Engineer: The target is a WYL domain-containing protein from Candidatus Aeolococcaceae, possibly a single domain of it: MPTHDVTRVIESAVGERQVLRVTYAALDGTTATIEVEPLAIRFNKSKHRVLWVWSRRHGHVEELLWDGIEGAVPTGENFAPRPWIEPES

The starting antibody Fv, with heavy (HC) and light (LC) chains each numbered sequentially, is: VH: QVQLVQSGAEVKKPGSSVKVSCKASGGSFSSYGISWVRQAPGQGLEWMGGIIIIIGTANYAQKFQGRVTITADESTSTAYMELSSLRSEDTAVYYCARSGYAYQIWLDIWGQGTMVTVSS VL: DIQMTQSPSTLSASVGDRVTITCRASRDIDFELAWYQQKPGKAPKLLIYLADDLHSGVPSRFSGSGSGTEFTLTISSLQPDDFATYYCQQFKDQTILTFGGGTKVEIK

Analyst: Every structure and binding outcome here is a computed prediction, not a measurement.

Engineer: Could LC D30I, in CDR-L1, give the binder a tighter hold on the target?

Analyst: No, the predicted hold is looser. Neither version has a reliable placement on the target, so contacts can't explain why. The starting design remains the template.

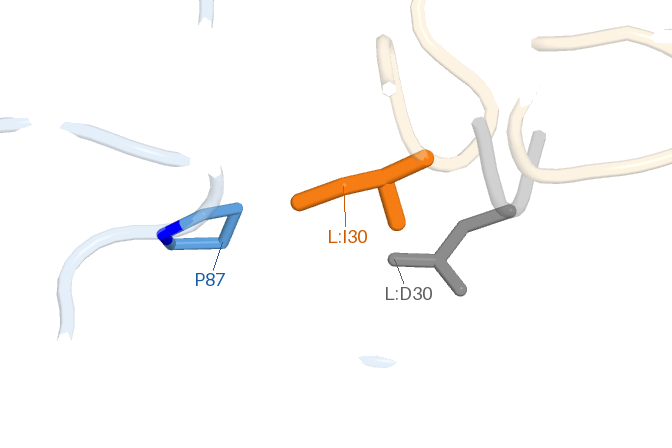
LC D30I is shown with target P87, with the old side chain gray, the new one orange and target residues blue. Here and below, any dashes link polar atoms that lie close in one sampled model; a bond that most other predictions lack is treated as absent in the text.

Engineer: Are HC S28L and S31R, together in CDR-H1, likely to make the binder stickier?

Analyst: No, it is predicted to be less sticky. Two small serines give way to a greasy leucine and a positive arginine, but the placement stays too uncertain to interpret. Both swaps are dropped.

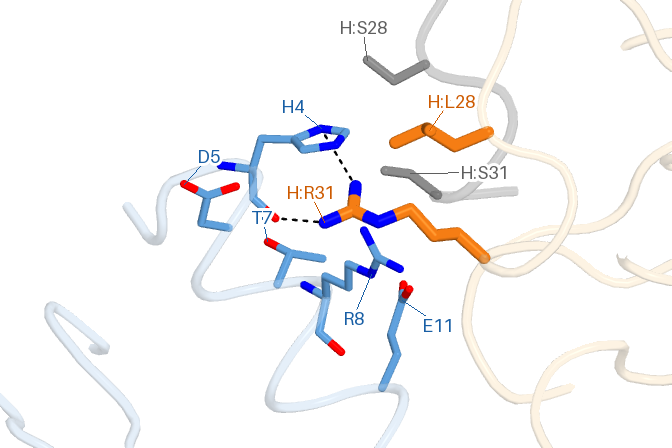
HC S28L and S31R are shown with target H4, D5, T7, R8 and E11.

Engineer: Claim: LC D30N with E32Y makes a better binder than the template. Agree or disagree?

Analyst: Agree, it is predicted to bind far better, and it now settles into a credible pose. LC Y32 lies against target R42, F43 and E86, hydrogen bonding to E86 and the F43 backbone. LC N30 only grazes target E86 and E88. Removing two negative charges near those glutamates may ease repulsion while the ring adds packing, though neither swap can be credited alone. This design becomes the template.

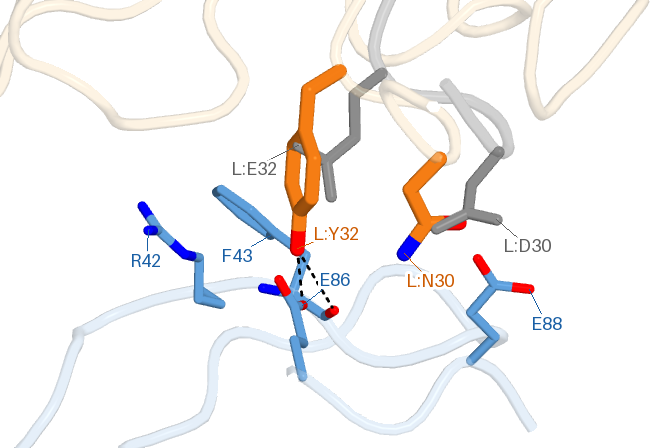
LC D30N and E32Y are shown with target R42, F43, E86 and E88.

Engineer: True or false: with HC Q104D, in CDR-H3, the design binds less tightly than the template.

Analyst: False; it is predicted to bind more tightly. The glutamine has no lasting contact, whereas aspartate forms a salt bridge with target R49, which plausibly anchors the loop. HC Y101 also gains packing against target T7 and R49, and the HC A102 backbone bonds to target E11, although LC L50 loses its packing against target K47. The swap is kept.

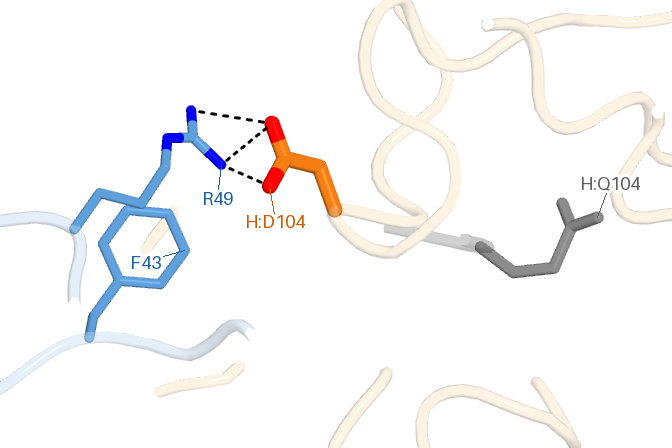
HC Q104D is shown with target F43 and R49, with the old binder laid onto the new pose.

Engineer: Comment on whether HC Y103I, next door, favours or disfavours binding.

Analyst: It strongly disfavours predicted binding. Tyrosine rests against target E11, V14 and I41 and hydrogen bonds to the backbone of E11 and G15. Isoleucine keeps only the I41 contact, probably because it lacks the reach and the hydroxyl. New hydrogen bonds elsewhere don't appear to compensate, and tyrosine stays.

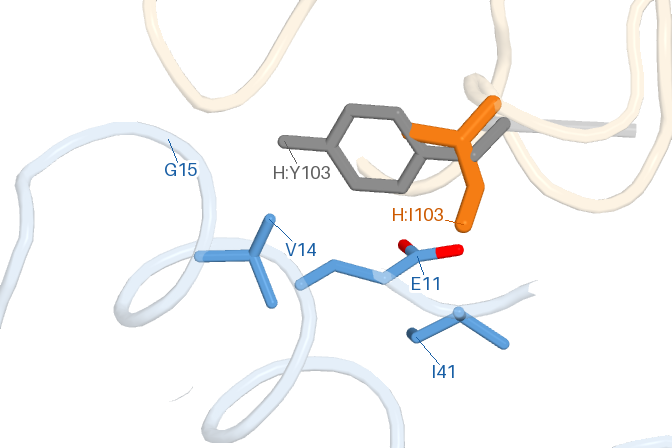
HC Y103I is shown with target E11, V14, G15 and I41.

Engineer: Assess whether HC W106V, also in CDR-H3, damages binding.

Analyst: It doesn't; predicted binding is about the same. Valine gives up tryptophan's contact with target F43, but among other shifts, LC Y32 gains packing there and the LC F91 backbone bonds to target R42. These may offset the loss. The template is unchanged.

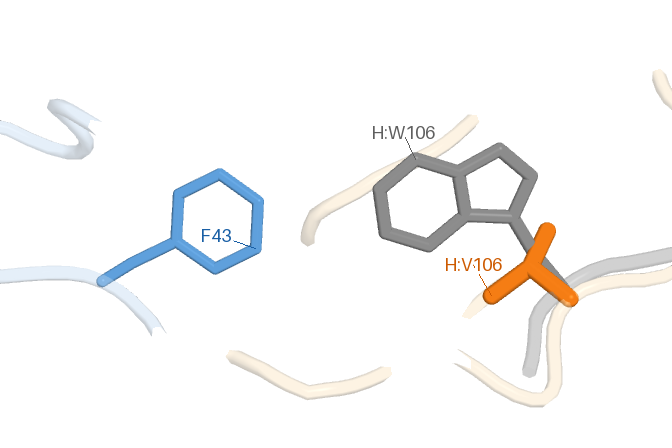
HC W106V is shown with target F43.

Engineer: Could HC S30N, in CDR-H1, plus HC Y103R give a tighter hold?

Analyst: No, the modelled hold is looser. HC S30 hydrogen bonds to target R8, while asparagine merely brushes H4 and R8. The new arginine forms a salt bridge with target E11 but loses tyrosine's backbone bonds and V14 contact. HC I54 and I55 also lose some packing. Either swap could be responsible, and neither is kept.

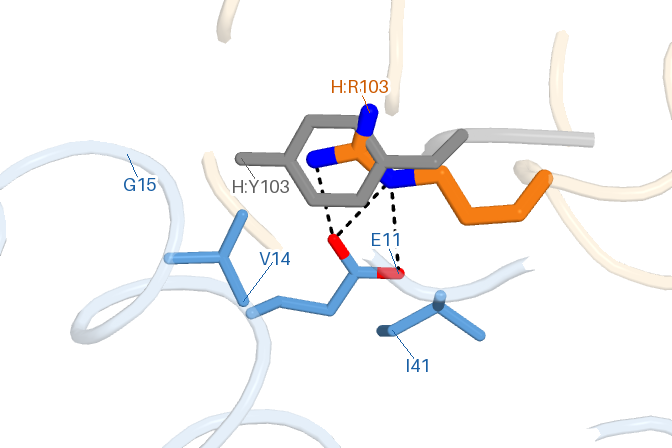
HC Y103R is shown with target E11, V14, G15 and I41.

Engineer: Is pairing HC Y101R with Y103R likely to make the binder stickier?

Analyst: No, it is expected to be less sticky. HC R103 again pairs with target E11 without making the backbone bonds. HC R101 trades packing against target T7 and R49 for a positive charge near R49, which is probably repulsive. The two effects can't be separated, and both tyrosines stay.

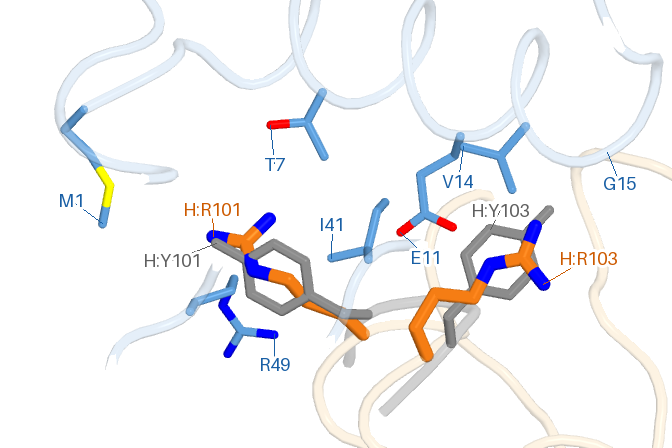
HC Y101R and Y103R are shown with target residues including T7, E11, I41 and R49.

Engineer: Claim: HC Y101P alone improves on the template. Agree or disagree?

Analyst: Disagree; it is predicted to bind far worse. Proline loses the contact with target T7 and scarcely reaches R49, while HC Y103 loses its bond to target G15. Besides removing the aromatic ring, proline may distort the loop. Despite a new salt bridge from HC E74 to target R8, the swap is dropped.

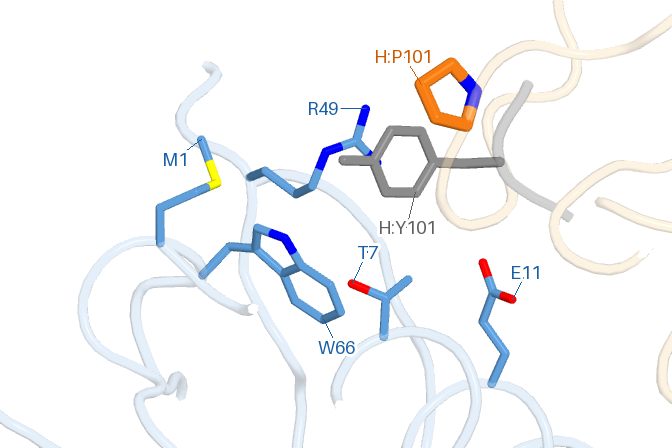
HC Y101P is shown with target M1, T7, E11, R49 and W66.

Engineer: True or false: the design with HC Y103W and LC Y32M binds less tightly than the template.

Analyst: True, far less tightly in the prediction, and it has no dependable pose. Both tyrosines combine packing with hydrogen bonds to the target's backbone, and neither replacement has a hydroxyl. That may matter, but the blame can't be divided. The template stands.

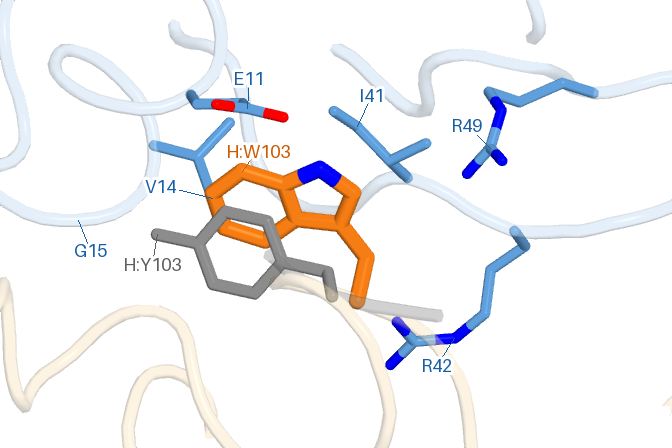
HC Y103W is shown with target E11, V14, G15, I41, R42 and R49.

Engineer: Does LC Y32N alone favour or disfavour binding?

Analyst: It heavily disfavours modelled binding. Tyrosine leans on target R42 and bonds to E86 and the F43 backbone, whereas asparagine makes no consistent contact. It can hydrogen bond, but is presumably too short here. Bonds from LC N30 to target S89 and from the LC K92 backbone to target R42 also disappear. Tyrosine stays.

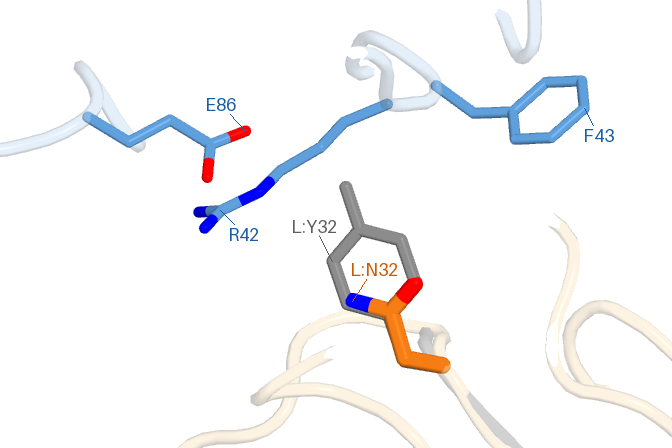
LC Y32N is shown with target R42, F43 and E86.

Engineer: Assess whether LC K92D, in CDR-L3, damages binding.

Analyst: It doesn't; computed binding is stable. The backbone bond to target R42 persists, and aspartate adds a salt bridge to it. However, LC N30 and Y32 lose their bonds to target S89 and E86 respectively, perhaps cancelling the gain. The template keeps lysine.

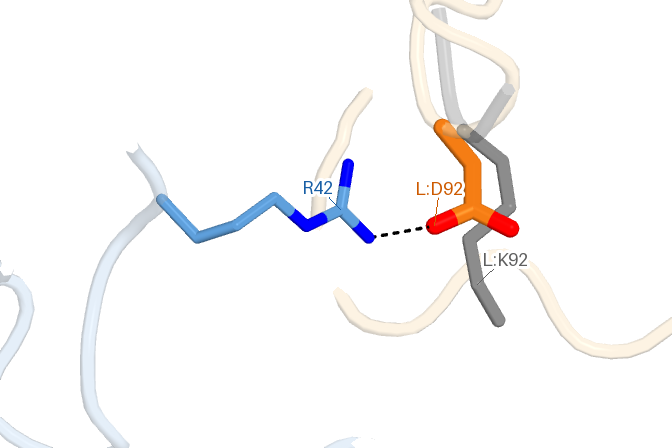
LC K92D is shown with target R42.

Engineer: Could HC I55D, in CDR-H2, tighten the hold?

Analyst: No, the predicted hold is much looser. Isoleucine covers S12, G15 and E16 on a target helix, while aspartate just skims G15. Lost packing and a negative charge near target E16 are likely causes. Isoleucine stays.

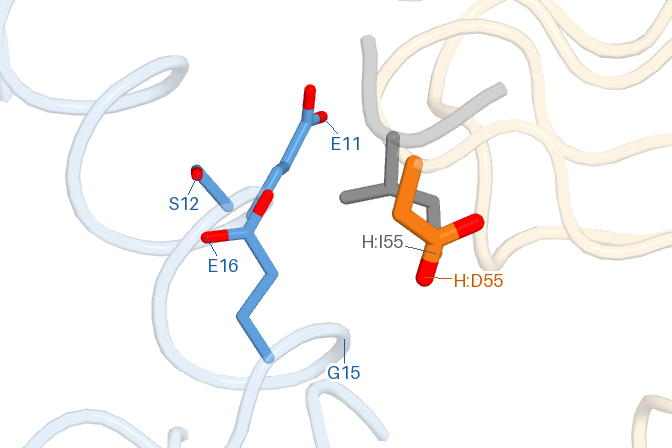
HC I55D is shown with target E11, S12, G15 and E16.

Engineer: Are HC I54G and D104Q together likely to make the binder stickier?

Analyst: No, it is predicted to be far less sticky, with no trustworthy placement. Glycine removes the CDR-H2 side chain that sits against target R8, E11 and S12, and glutamine removes the charge that pairs with target R49. An earlier design holds a pose with HC Q104, which suggests that glycine contributes, though it isn't tried alone. Neither swap is kept.

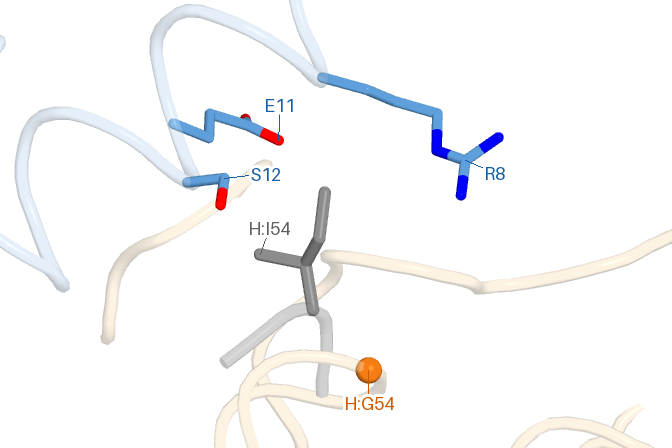
HC I54G is shown with target R8, E11 and S12, with the variant laid onto the template's pose.

Engineer: Claim: HC Y103K makes a better binder. Agree or disagree?

Analyst: Disagree; predicted binding is far worse. Lysine only brushes target V14 and R42, losing tyrosine's packing and backbone bonds. As with arginine, a positive charge seems a poor substitute for the ring and hydroxyl, even with target E11 nearby. The template is unchanged.

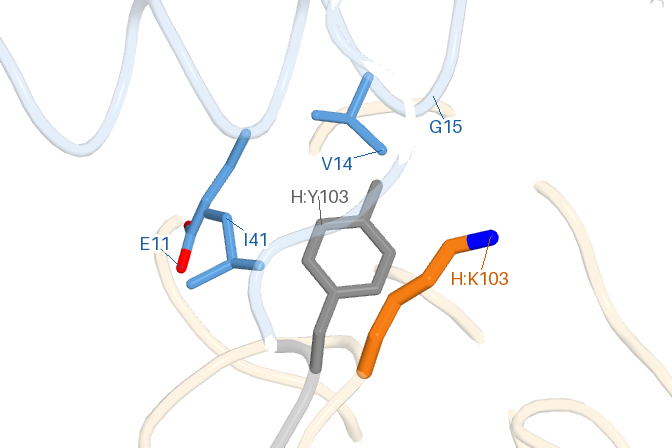
HC Y103K is shown with target E11, V14, G15 and I41.

Engineer: True or false: with LC F31D, in CDR-L1, the design binds less tightly.

Analyst: True, it is modelled to bind much less tightly, and its pose becomes uncertain. Phenylalanine nestles among target F43, N44, K47 and S89. A small, charged aspartate probably can't replace that broad contact, even beside a lysine. Phenylalanine stays.

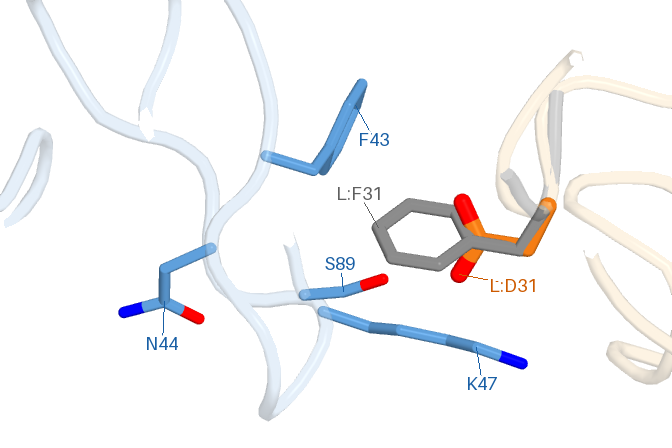
LC F31D is shown with target F43, N44, K47 and S89, with the variant laid onto the template's pose.

Engineer: Comment on whether LC L50W, in CDR-L2, favours or disfavours binding.

Analyst: It sharply disfavours predicted binding. Leucine touches target F43, and its backbone bonds to target K47. With tryptophan no reliable pose emerges, so crowding by the larger side chain is only a guess. Leucine stays.

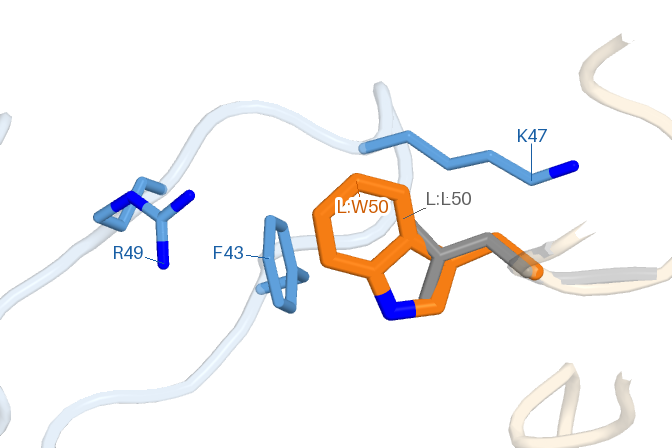
LC L50W is shown with target F43, K47 and R49, with the variant laid onto the template's pose.

Engineer: Assess whether HC I105G, in CDR-H3, damages binding.

Analyst: It doesn't; predicted binding improves. Neither residue keeps contact with the target, so direct contacts don't explain it. Elsewhere, HC S31 gains a hydrogen bond to target E11, and LC L50 regains packing against target K47. Glycine may let the loop and its neighbours settle more comfortably. The swap is kept.

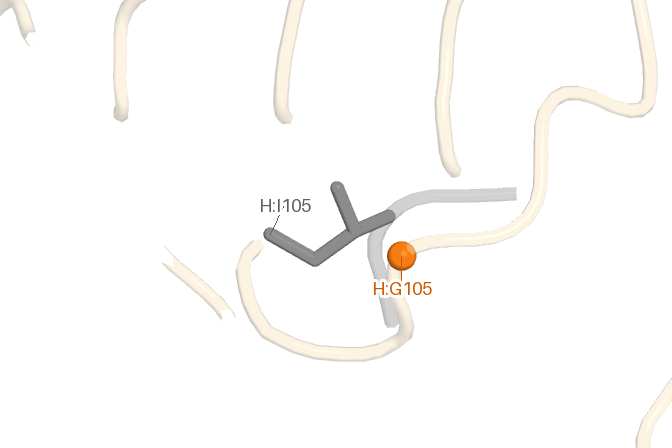
HC I105G is shown, with no target residue close enough to be drawn.

Engineer: Which design comes out best overall?

Analyst: The one carrying LC D30N and E32Y with HC Q104D and I105G. It is predicted to bind far better than the start, with a confidently modelled interface: VH: QVQLVQSGAEVKKPGSSVKVSCKASGGSFSSYGISWVRQAPGQGLEWMGGIIIIIGTANYAQKFQGRVTITADESTSTAYMELSSLRSEDTAVYYCARSGYAYDGWLDIWGQGTMVTVSS VL: DIQMTQSPSTLSASVGDRVTITCRASRDINFYLAWYQQKPGKAPKLLIYLADDLHSGVPSRFSGSGSGTEFTLTISSLQPDDFATYYCQQFKDQTILTFGGGTKVEIK

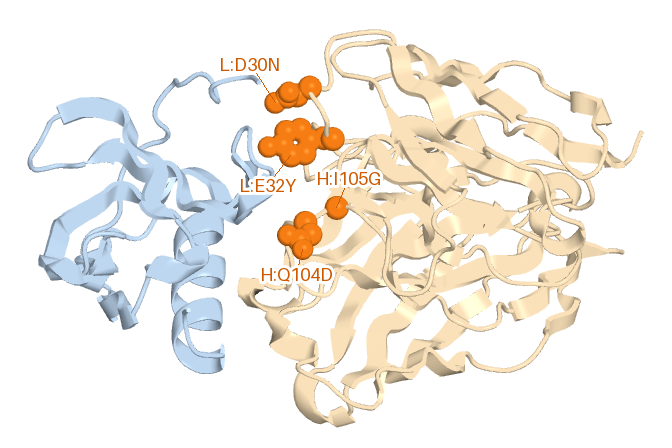
The whole final complex is shown with the target pale blue, the binder pale orange and side chains that differ from the start as orange spheres.

Engineer: What does this target want from a binder?

Analyst: Along the target helix from T7 to E16, the predictions favour hydrophobic packing from HC I55 and probably I54, an aromatic ring at HC 101, and a tyrosine at HC 103 that both packs and bonds to the backbone. They also favour aspartate at HC 104 to pair with target R49, followed by a small, flexible glycine at HC 105.

Around target R42, F43 and K47 and the acidic tail, they favour phenylalanine at LC 31, tyrosine at LC 32 and a moderately sized leucine at LC 50. Neutral LC N30 bonds to target S89, though its own contribution isn't isolated. HC 106 and LC 92 each tolerate the one swap tried.

The predictions argue against trading the tyrosines at HC 101, HC 103 or LC 32 for shorter or positive side chains, putting aspartate at HC 55 or LC 31, and placing tryptophan at LC 50. An added salt bridge isn't enough to expect tighter binding when existing packing or hydrogen bonds are lost along the way.